Minibinder design against a CENP-V/GFA domain-containing protein from Burkholderiaceae

Target sequence: MSEIQGGCLCGAVRYESADTAITSVVCHCSQCQKQSGSAFSINLVVPAAGFRVIASALATYHDVGDSGLAVLRHFCTRCGSPVYSELDANPGVVAVKAGTLDDPSRVHPQLHMWRDSAQPWVEIADDAVCFPRNAVA

Starting design: GKMTRKMAFDIYERALEVNEEAKKTGSKQLRALVKMYYKMLKANFKAAGVPKDEAEKQLAKLKQ

A model of the two together, with the target as the first chain:
Amino acid sequence: MSEIQGGCLCGAVRYESADTAITSVVCHCSQCQKQSGSAFSINLVVPAAGFRVIASALATYHDVGDSGLAVLRHFCTRCGSPVYSELDANPGVVAVKAGTLDDPSRVHPQLHMWRDSAQPWVEIADDAVCFPRNAVA
Amino acid sequence: GKMTRKMAFDIYERALEVNEEAKKTGSKQLRALVKMYYKMLKANFKAAGVPKDEAEKQLAKLKQ
Repeated sequence: MSEIQGGCLCGAVRYESADTAITSVVCHCSQCQKQSGSAFSINLVVPAAGFRVIASALATYHDVGDSGLAVLRHFCTRCGSPVYSELDANPGVVAVKAGTLDDPSRVHPQLHMWRDSAQPWVEIADDAVCFPRNAVA
Repeated sequence: GKMTRKMAFDIYERALEVNEEAKKTGSKQLRALVKMYYKMLKANFKAAGVPKDEAEKQLAKLKQ
């Protein structure tokens, strides 16, 4: 059976991963804030090879990351949920939005990117591993 | 896009540079980044079709 399962709010987009997560990352950048409608995005990084999507209402916003390489932000056209992203900088992985997991309670964010853009009212754990911007990929 | 051998090794060379800096400085942040690179590169090499024995040999250098 799959190790990870989830989907959008309305159920029109579902995914699963055969693999456990490589890592989890909090991104504080302004693009992630706007795309998530939140103070940050929480991304569960999984191998692309074992990741499968079944969707009747999926679309892609073609964004550009700080490096100039594409970030493909996949979302549900029916309910608007951002679900996962693909990165041209590393097409071997998929970044799943942790809030779309069937069981998000087991996520423990390990890295914080774009700490410099973090909202001042967001509390970050003292032992968090933080980078001012990207951890140069 | 598709993970190619060249892309995988380009990322690997960057990871080696980060590992050298982590050893030089003792940085907790850089050591955590190297651990992330190790896991990502294991998946990248597999996706790029790099033979398992070759991938394991290269990845071992990031544990030093």

Every structure and binding effect described here was predicted by computation rather than measured.

Candidate 1. Ala32Arg with Leu33Met weakened predicted binding compared with the starting design. In the binder's second helix, Ala32 had rested on the target's Val129, and Leu33 on its Phe131 and Ala135. The variant could not be placed reliably. A long, charged arginine may have suited this nonpolar patch poorly, but either replacement could have been responsible.

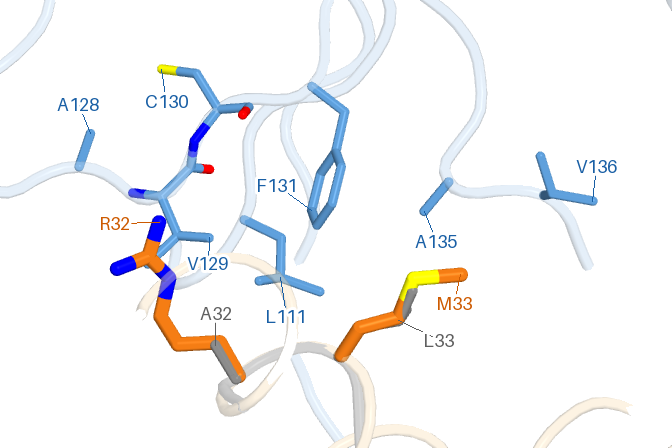
Ala32Arg and Leu33Met overlaid on the earlier pose near target Val129, Phe131 and Ala135, with old side chains gray, new ones orange and target residues blue. The close-ups each come from a single predicted structure, whose polar contacts are dashed; the discussion ignores those that don't recur across predictions.

Candidate 2. With Arg14Gly and Tyr37Phe in place, predicted engagement was far worse than for the starting design. Both original residues had met target Val136: Arg14 packed against it from the first helix, and Tyr37 hydrogen-bonded to its backbone from the second. Glycine has no side chain and phenylalanine no hydroxyl, so both interactions were presumably lost, although no dependable pose emerged.

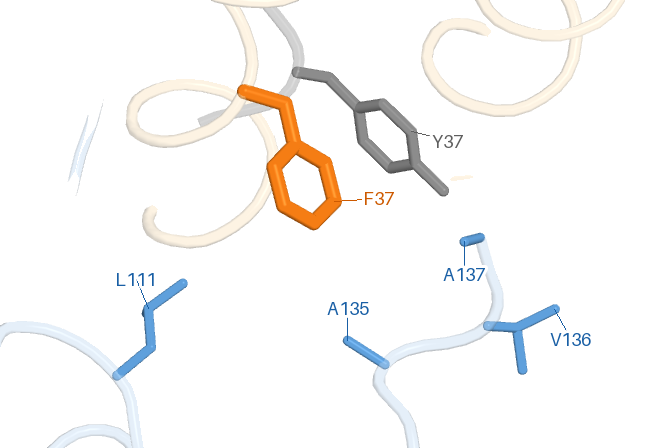
Tyr37Phe overlaid on the earlier pose beside target Ala135, Val136 and Ala137.

Candidate 3. Tyr37Phe with Ala43Ser sharply reduced modelled engagement, again leaving the pose uncertain. The hydroxyl that bonded to target Val136 was removed, while another was added in the second helix where Ala43 had packed against target Pro47. A proline ring offers little to a polar group, so both replacements may have cost something.

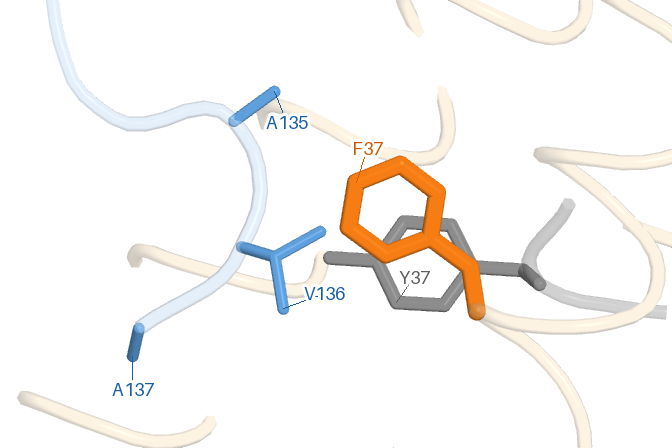
Tyr37Phe near target Ala135, Val136 and Ala137.

Candidate 4. In the Ile11Trp and Ala32Val variant, the predicted hold on the target was stronger than in the starting design. In the first helix, Ile11 had touched only target Asn90; tryptophan packed on Ala89 as well and hydrogen-bonded to its backbone, something isoleucine's side chain cannot do. Val32 kept target Val129 and also reached Leu111. Both plausibly filled space at the interface, and they were carried forward together as the best design so far.

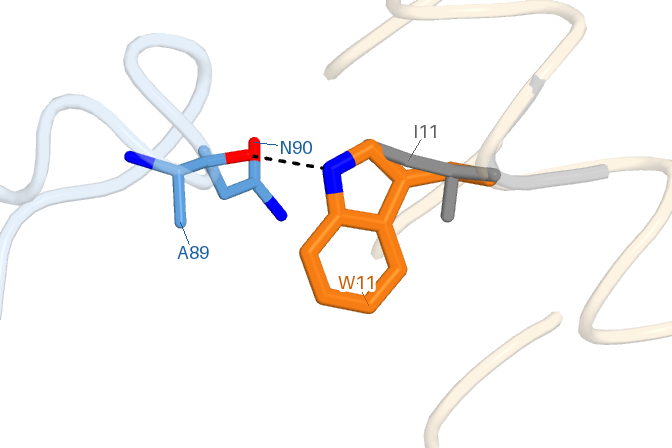
Ile11Trp beside target Ala89 and Asn90.

Candidate 5. Put simply, Met7Leu with Leu33Pro was predicted to make the binder stick far less tightly than the best design so far. Met7, in the first helix, had lain against target Pro91, and Leu33 against Phe131 and Ala135. No trustworthy pose was found. Proline lacks the backbone hydrogen that a helix needs, so it may have distorted the second helix besides giving up leucine's packing.

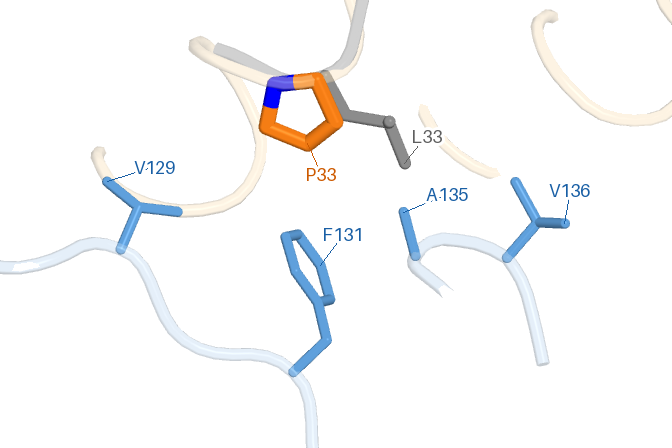
Leu33Pro near target Phe131, Ala135 and Val136.

Candidate 6. With Arg14Asn and Val32Tyr in place, the target was predicted to be engaged far less well. Tyr32 kept valine's contacts with target Leu111 and Val129 and added packing and a hydrogen bond with Gln110, while binder Trp11 gained target Val136. Arg14 had only grazed Val136 in the best design so far, and Asn14 made no lasting contact. These mostly added contacts did not explain so large a loss.

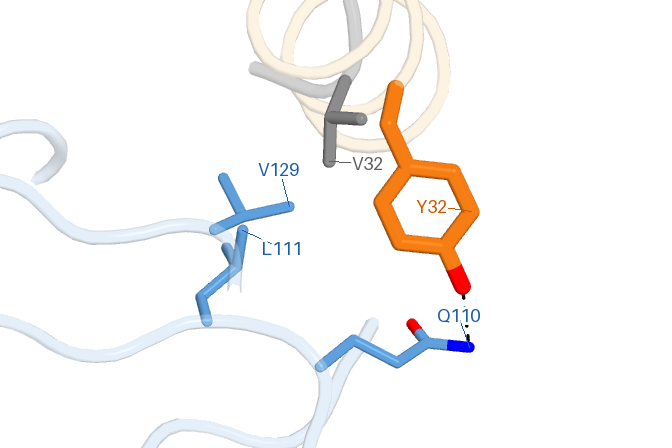
Val32Tyr among target Gln110, Leu111 and Val129.

Candidate 7. The computed effect of Leu33Phe with Ala43Ser was a steep fall in engagement, with no reliable pose. Phenylalanine kept position 33 nonpolar, but its rigid ring may not have fitted where leucine met target Phe131 and Ala135. Serine again put a polar group where alanine had faced target Pro47, so the two effects could not be separated.

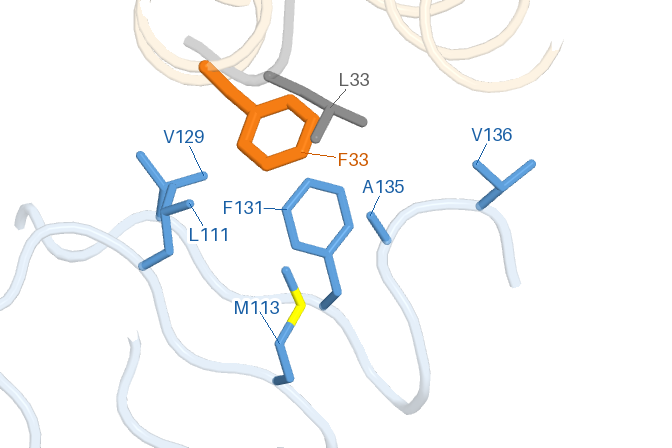
Leu33Phe near target Val129, Phe131, Ala135 and Val136.

Candidate 8. The Gly1Leu and Met3Asn variant had a weaker predicted hold than the best design so far. In the binder's opening loop, Gly1 had brushed target Asp88 and Pro91, and Met3 had packed along Asn90, Pro91 and Gly92. Neither new residue kept a steady contact. Binder Met7 moved from target Pro91 to Ala89, Trp11 traded its packing on Ala89 and Asn90 for Val136, and Met36 gained Met113. The shift suggested that the opening loop had helped to seat the first helix.

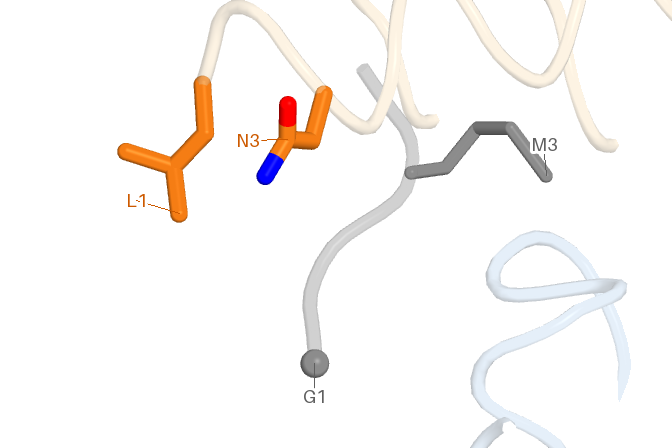
Gly1Leu and Met3Asn with the old binder overlaid on the new pose, where no target residue is near enough to be drawn.

Candidate 9. Met7Val with Arg14Ala made the binder stick much less tightly in the prediction, and its position became uncertain. Both shortened side chains of the first helix, where Met7 had packed on target Pro91 and Arg14 had lightly touched Val136. Valine may have lacked methionine's flexible reach. This was also another large loss involving Arg14, hinting that it mattered more than its faint contact implied.

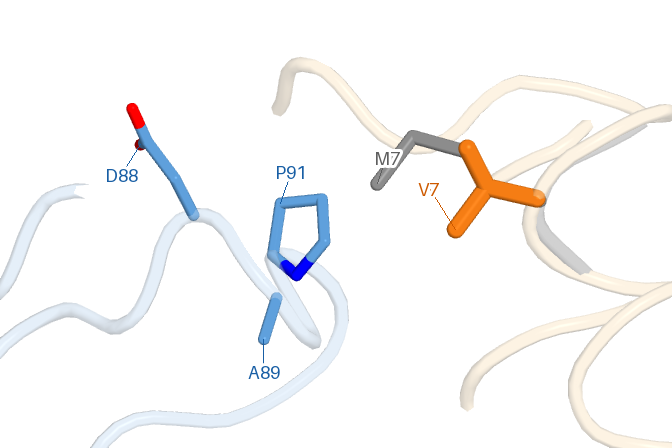
Met7Val near target Asp88, Ala89 and Pro91.

Candidate 10. With Tyr37Lys and Ala43Phe in place, modelled engagement was worse than for the best design so far. Lys37 only skimmed target Val136, as Tyr37 did in that design. Phe43 kept target Pro47 and added Ile22, but binder Asn44 lost its hydrogen bond to target Asn90, and Met3 lost Gly92. The larger residue at 43 may have displaced its neighbor from that bond.

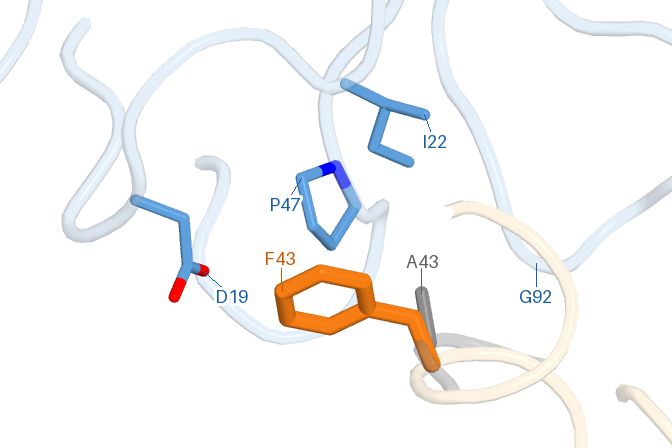
Ala43Phe near target Ile22, Pro47 and Gly92.

Candidate 11. Leu33Val with Ala43Glu greatly reduced predicted engagement. The shorter Val33 still met target Phe131 but no longer reached Ala135. Glu43 packed on target Ile22 as well as Pro47, bringing a charge against nonpolar side chains. As with phenylalanine there, the bond from binder Asn44 to target Asn90 disappeared, which supported the idea that position 43 had little room.

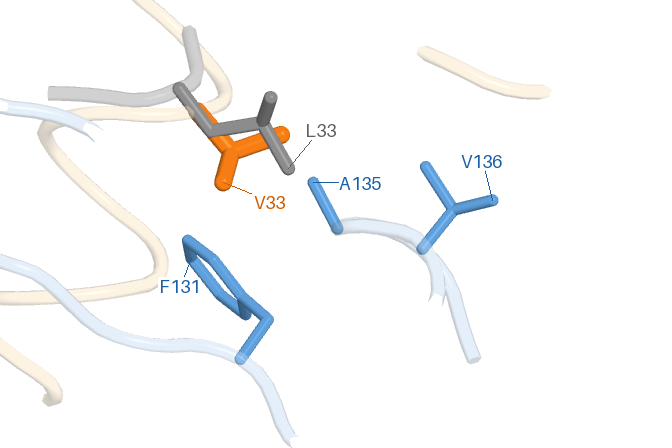
Leu33Val beside target Phe131, Ala135 and Val136.

Candidate 12. In the Gly1Phe and Tyr37Glu variant, the computed hold on the target was far weaker, and no convincing pose was obtained. Gly1 had lightly touched target Asp88 and Pro91, and Tyr37 had done the same at Val136. A bulky ring near an aspartate and a carboxylate near a valine both seemed poor chemical matches.

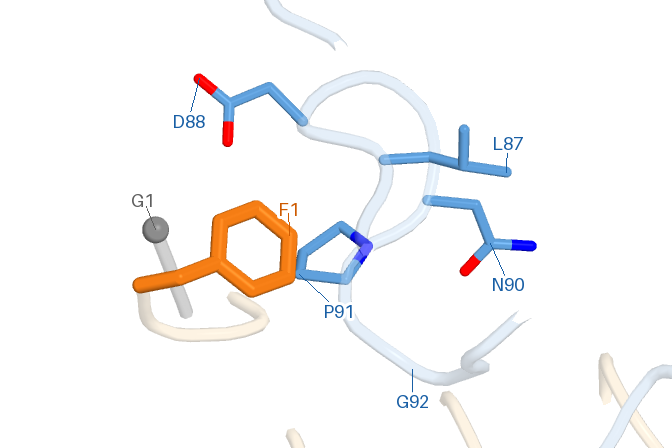
Gly1Phe overlaid on the earlier pose near target Asp88, Asn90 and Pro91.

Candidate 13. Met7Glu with Leu33Ala was predicted to loosen binding greatly, and the binder could not be positioned with confidence. Glutamate put a charge where methionine had covered target Pro91, and alanine removed most of the side chain that had met Phe131 and Ala135. Nonpolar packing was probably lost from both helices.

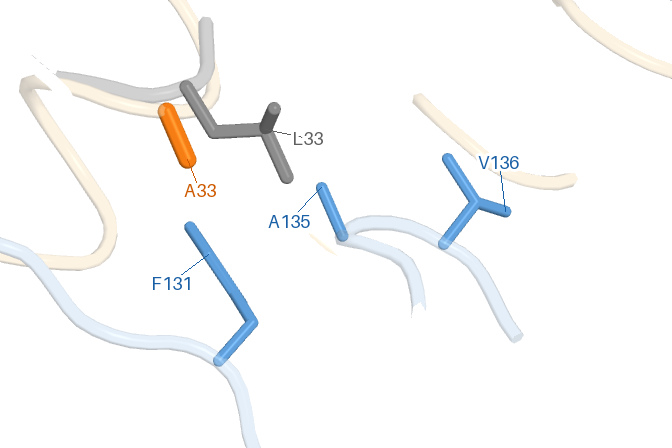
Leu33Ala near target Phe131, Ala135 and Val136.

Candidate 14. With Leu33Phe and Lys39Tyr in place, predicted engagement was far worse, again without a settled pose. Lys39, in the second helix, had packed on target Ile22, and Leu33 on Phe131 and Ala135. Phenylalanine at 33 had now accompanied a large loss with different partners, which pointed toward a poor fit there and left the effect of Tyr39 unclear.

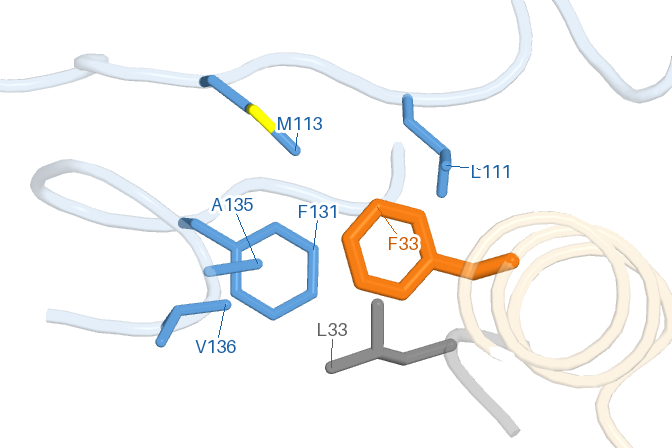
Leu33Phe near target Leu111, Met113, Phe131 and Ala135.

Candidate 15. Gln29Glu with Tyr37Phe left modelled engagement comparable to the best design so far, and neither was kept. In the second helix, Glu29 packed on target Val129 and Phe131 just as the similarly shaped glutamine had. Phe37 packed on Val136, which tyrosine had only grazed. Phe37's earlier losses may therefore have come from its partner replacements, or from the starting design's reliance on a tyrosine hydrogen bond that this design lacked.

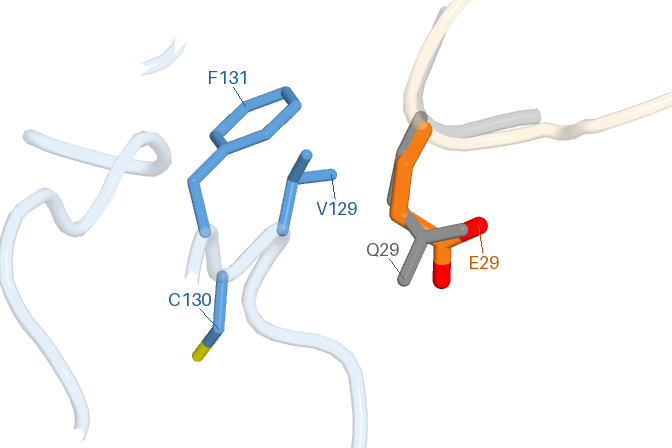
Gln29Glu beside target Val129, Cys130 and Phe131.

Candidate 16. The Met36Ser and Ala47Thr variant held the target more weakly in the prediction. In the second helix, Met36 had packed on target Thr23 and Leu111; serine hydrogen-bonded to Thr23 but gave up that packing. Binder Thr47 skimmed target Ala49 and Gly92, little more than alanine's light touch on Gly92. The new bond probably did not repay the lost nonpolar surface.

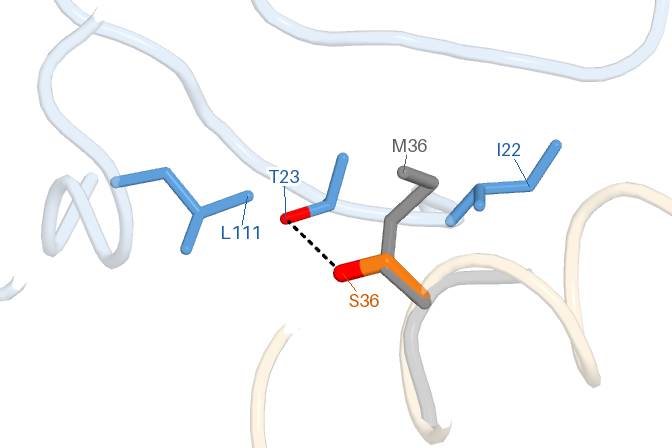
Met36Ser near target Ile22, Thr23 and Leu111.

Candidate 17. Gly1Ser with Met36Phe was predicted to make the binder stick more tightly. Ser1 turned a faint contact with target Asp88 into a hydrogen bond, a natural pairing for a small polar residue and a carboxylate. Phe36 kept target Thr23 and Leu111 and extended to Ile22 and Gln110, suggesting that this site had room for a broad nonpolar group. Their shares of the gain were unknown, and both entered the new best design so far.

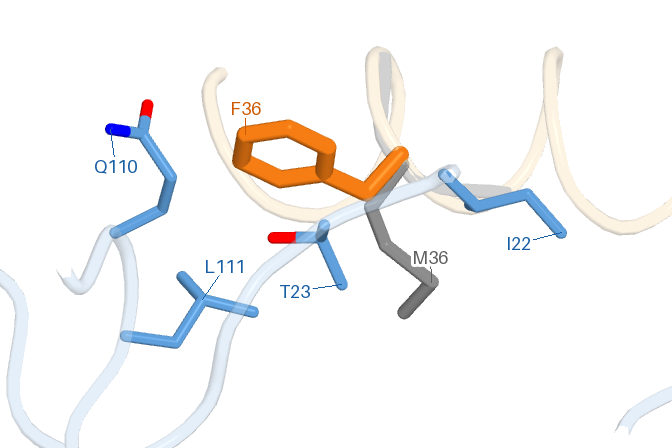
Met36Phe among target Ile22, Thr23, Gln110 and Leu111.

Candidate 18. With Ala15Gly and Tyr37Met in place, predicted engagement was better than for candidate 17, and both were kept. Position 15, in the first helix, had no steady target contact before or after. Met37 packed on target Val136, as Tyr37 had in candidate 17. A flexible nonpolar chain may have settled more easily against the valine, but the contacts did not account for the gain.

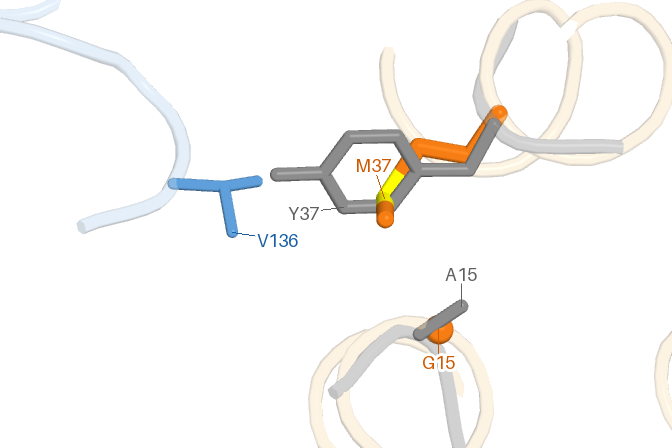
Tyr37Met and Ala15Gly, with target Val136.

Candidate 18 was the best design overall, with a confidently modelled interface and far better predicted binding than the start. It carried Gly1Ser, Ile11Trp, Ala15Gly, Ala32Val, Met36Phe and Tyr37Met.

Final design: SKMTRKMAFDWYERGLEVNEEAKKTGSKQLRVLVKFMYKMLKANFKAAGVPKDEAEKQLAKLKQ

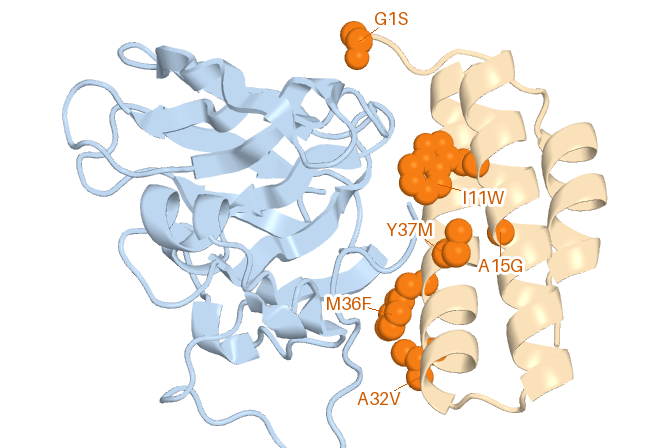
The whole final complex, with the target pale blue, the binder pale orange and side chains that differ from the start as orange spheres.

The predictions favored nonpolar packing of the right size, supported by a few hydrogen bonds, although replacements always came in pairs and single preferences remain inferences. Against the target's loop from Asp88 to Gly92, they favored a small hydrogen-bonding residue at binder position 1, methionines at 3 and 7, tryptophan at 11 to bond with the Ala89 backbone, and Asn44 to bond with Asn90.

Along the target's Val129, Phe131, Ala135 and Val136, they favored valine at binder position 32, leucine at 33, an uncharged residue such as methionine at 37, and arginine at 14, with glutamine or glutamate tolerated at 29. Phenylalanine at 36 suited target Thr23, Gln110 and Leu111, while binder Lys39 and a small Ala43 covered target Ile22 and Pro47.

The predictions argued against replacing Leu33, Met7, Arg14 or Ala43, since every candidate that did so lost ground. They also disfavored large nonpolar residues at 1, arginine or tyrosine at 32, a small polar residue at 36 and a charge at 37. Extra contacts alone did not ensure better predicted binding, notably where the bond between binder Asn44 and target Asn90 was lost.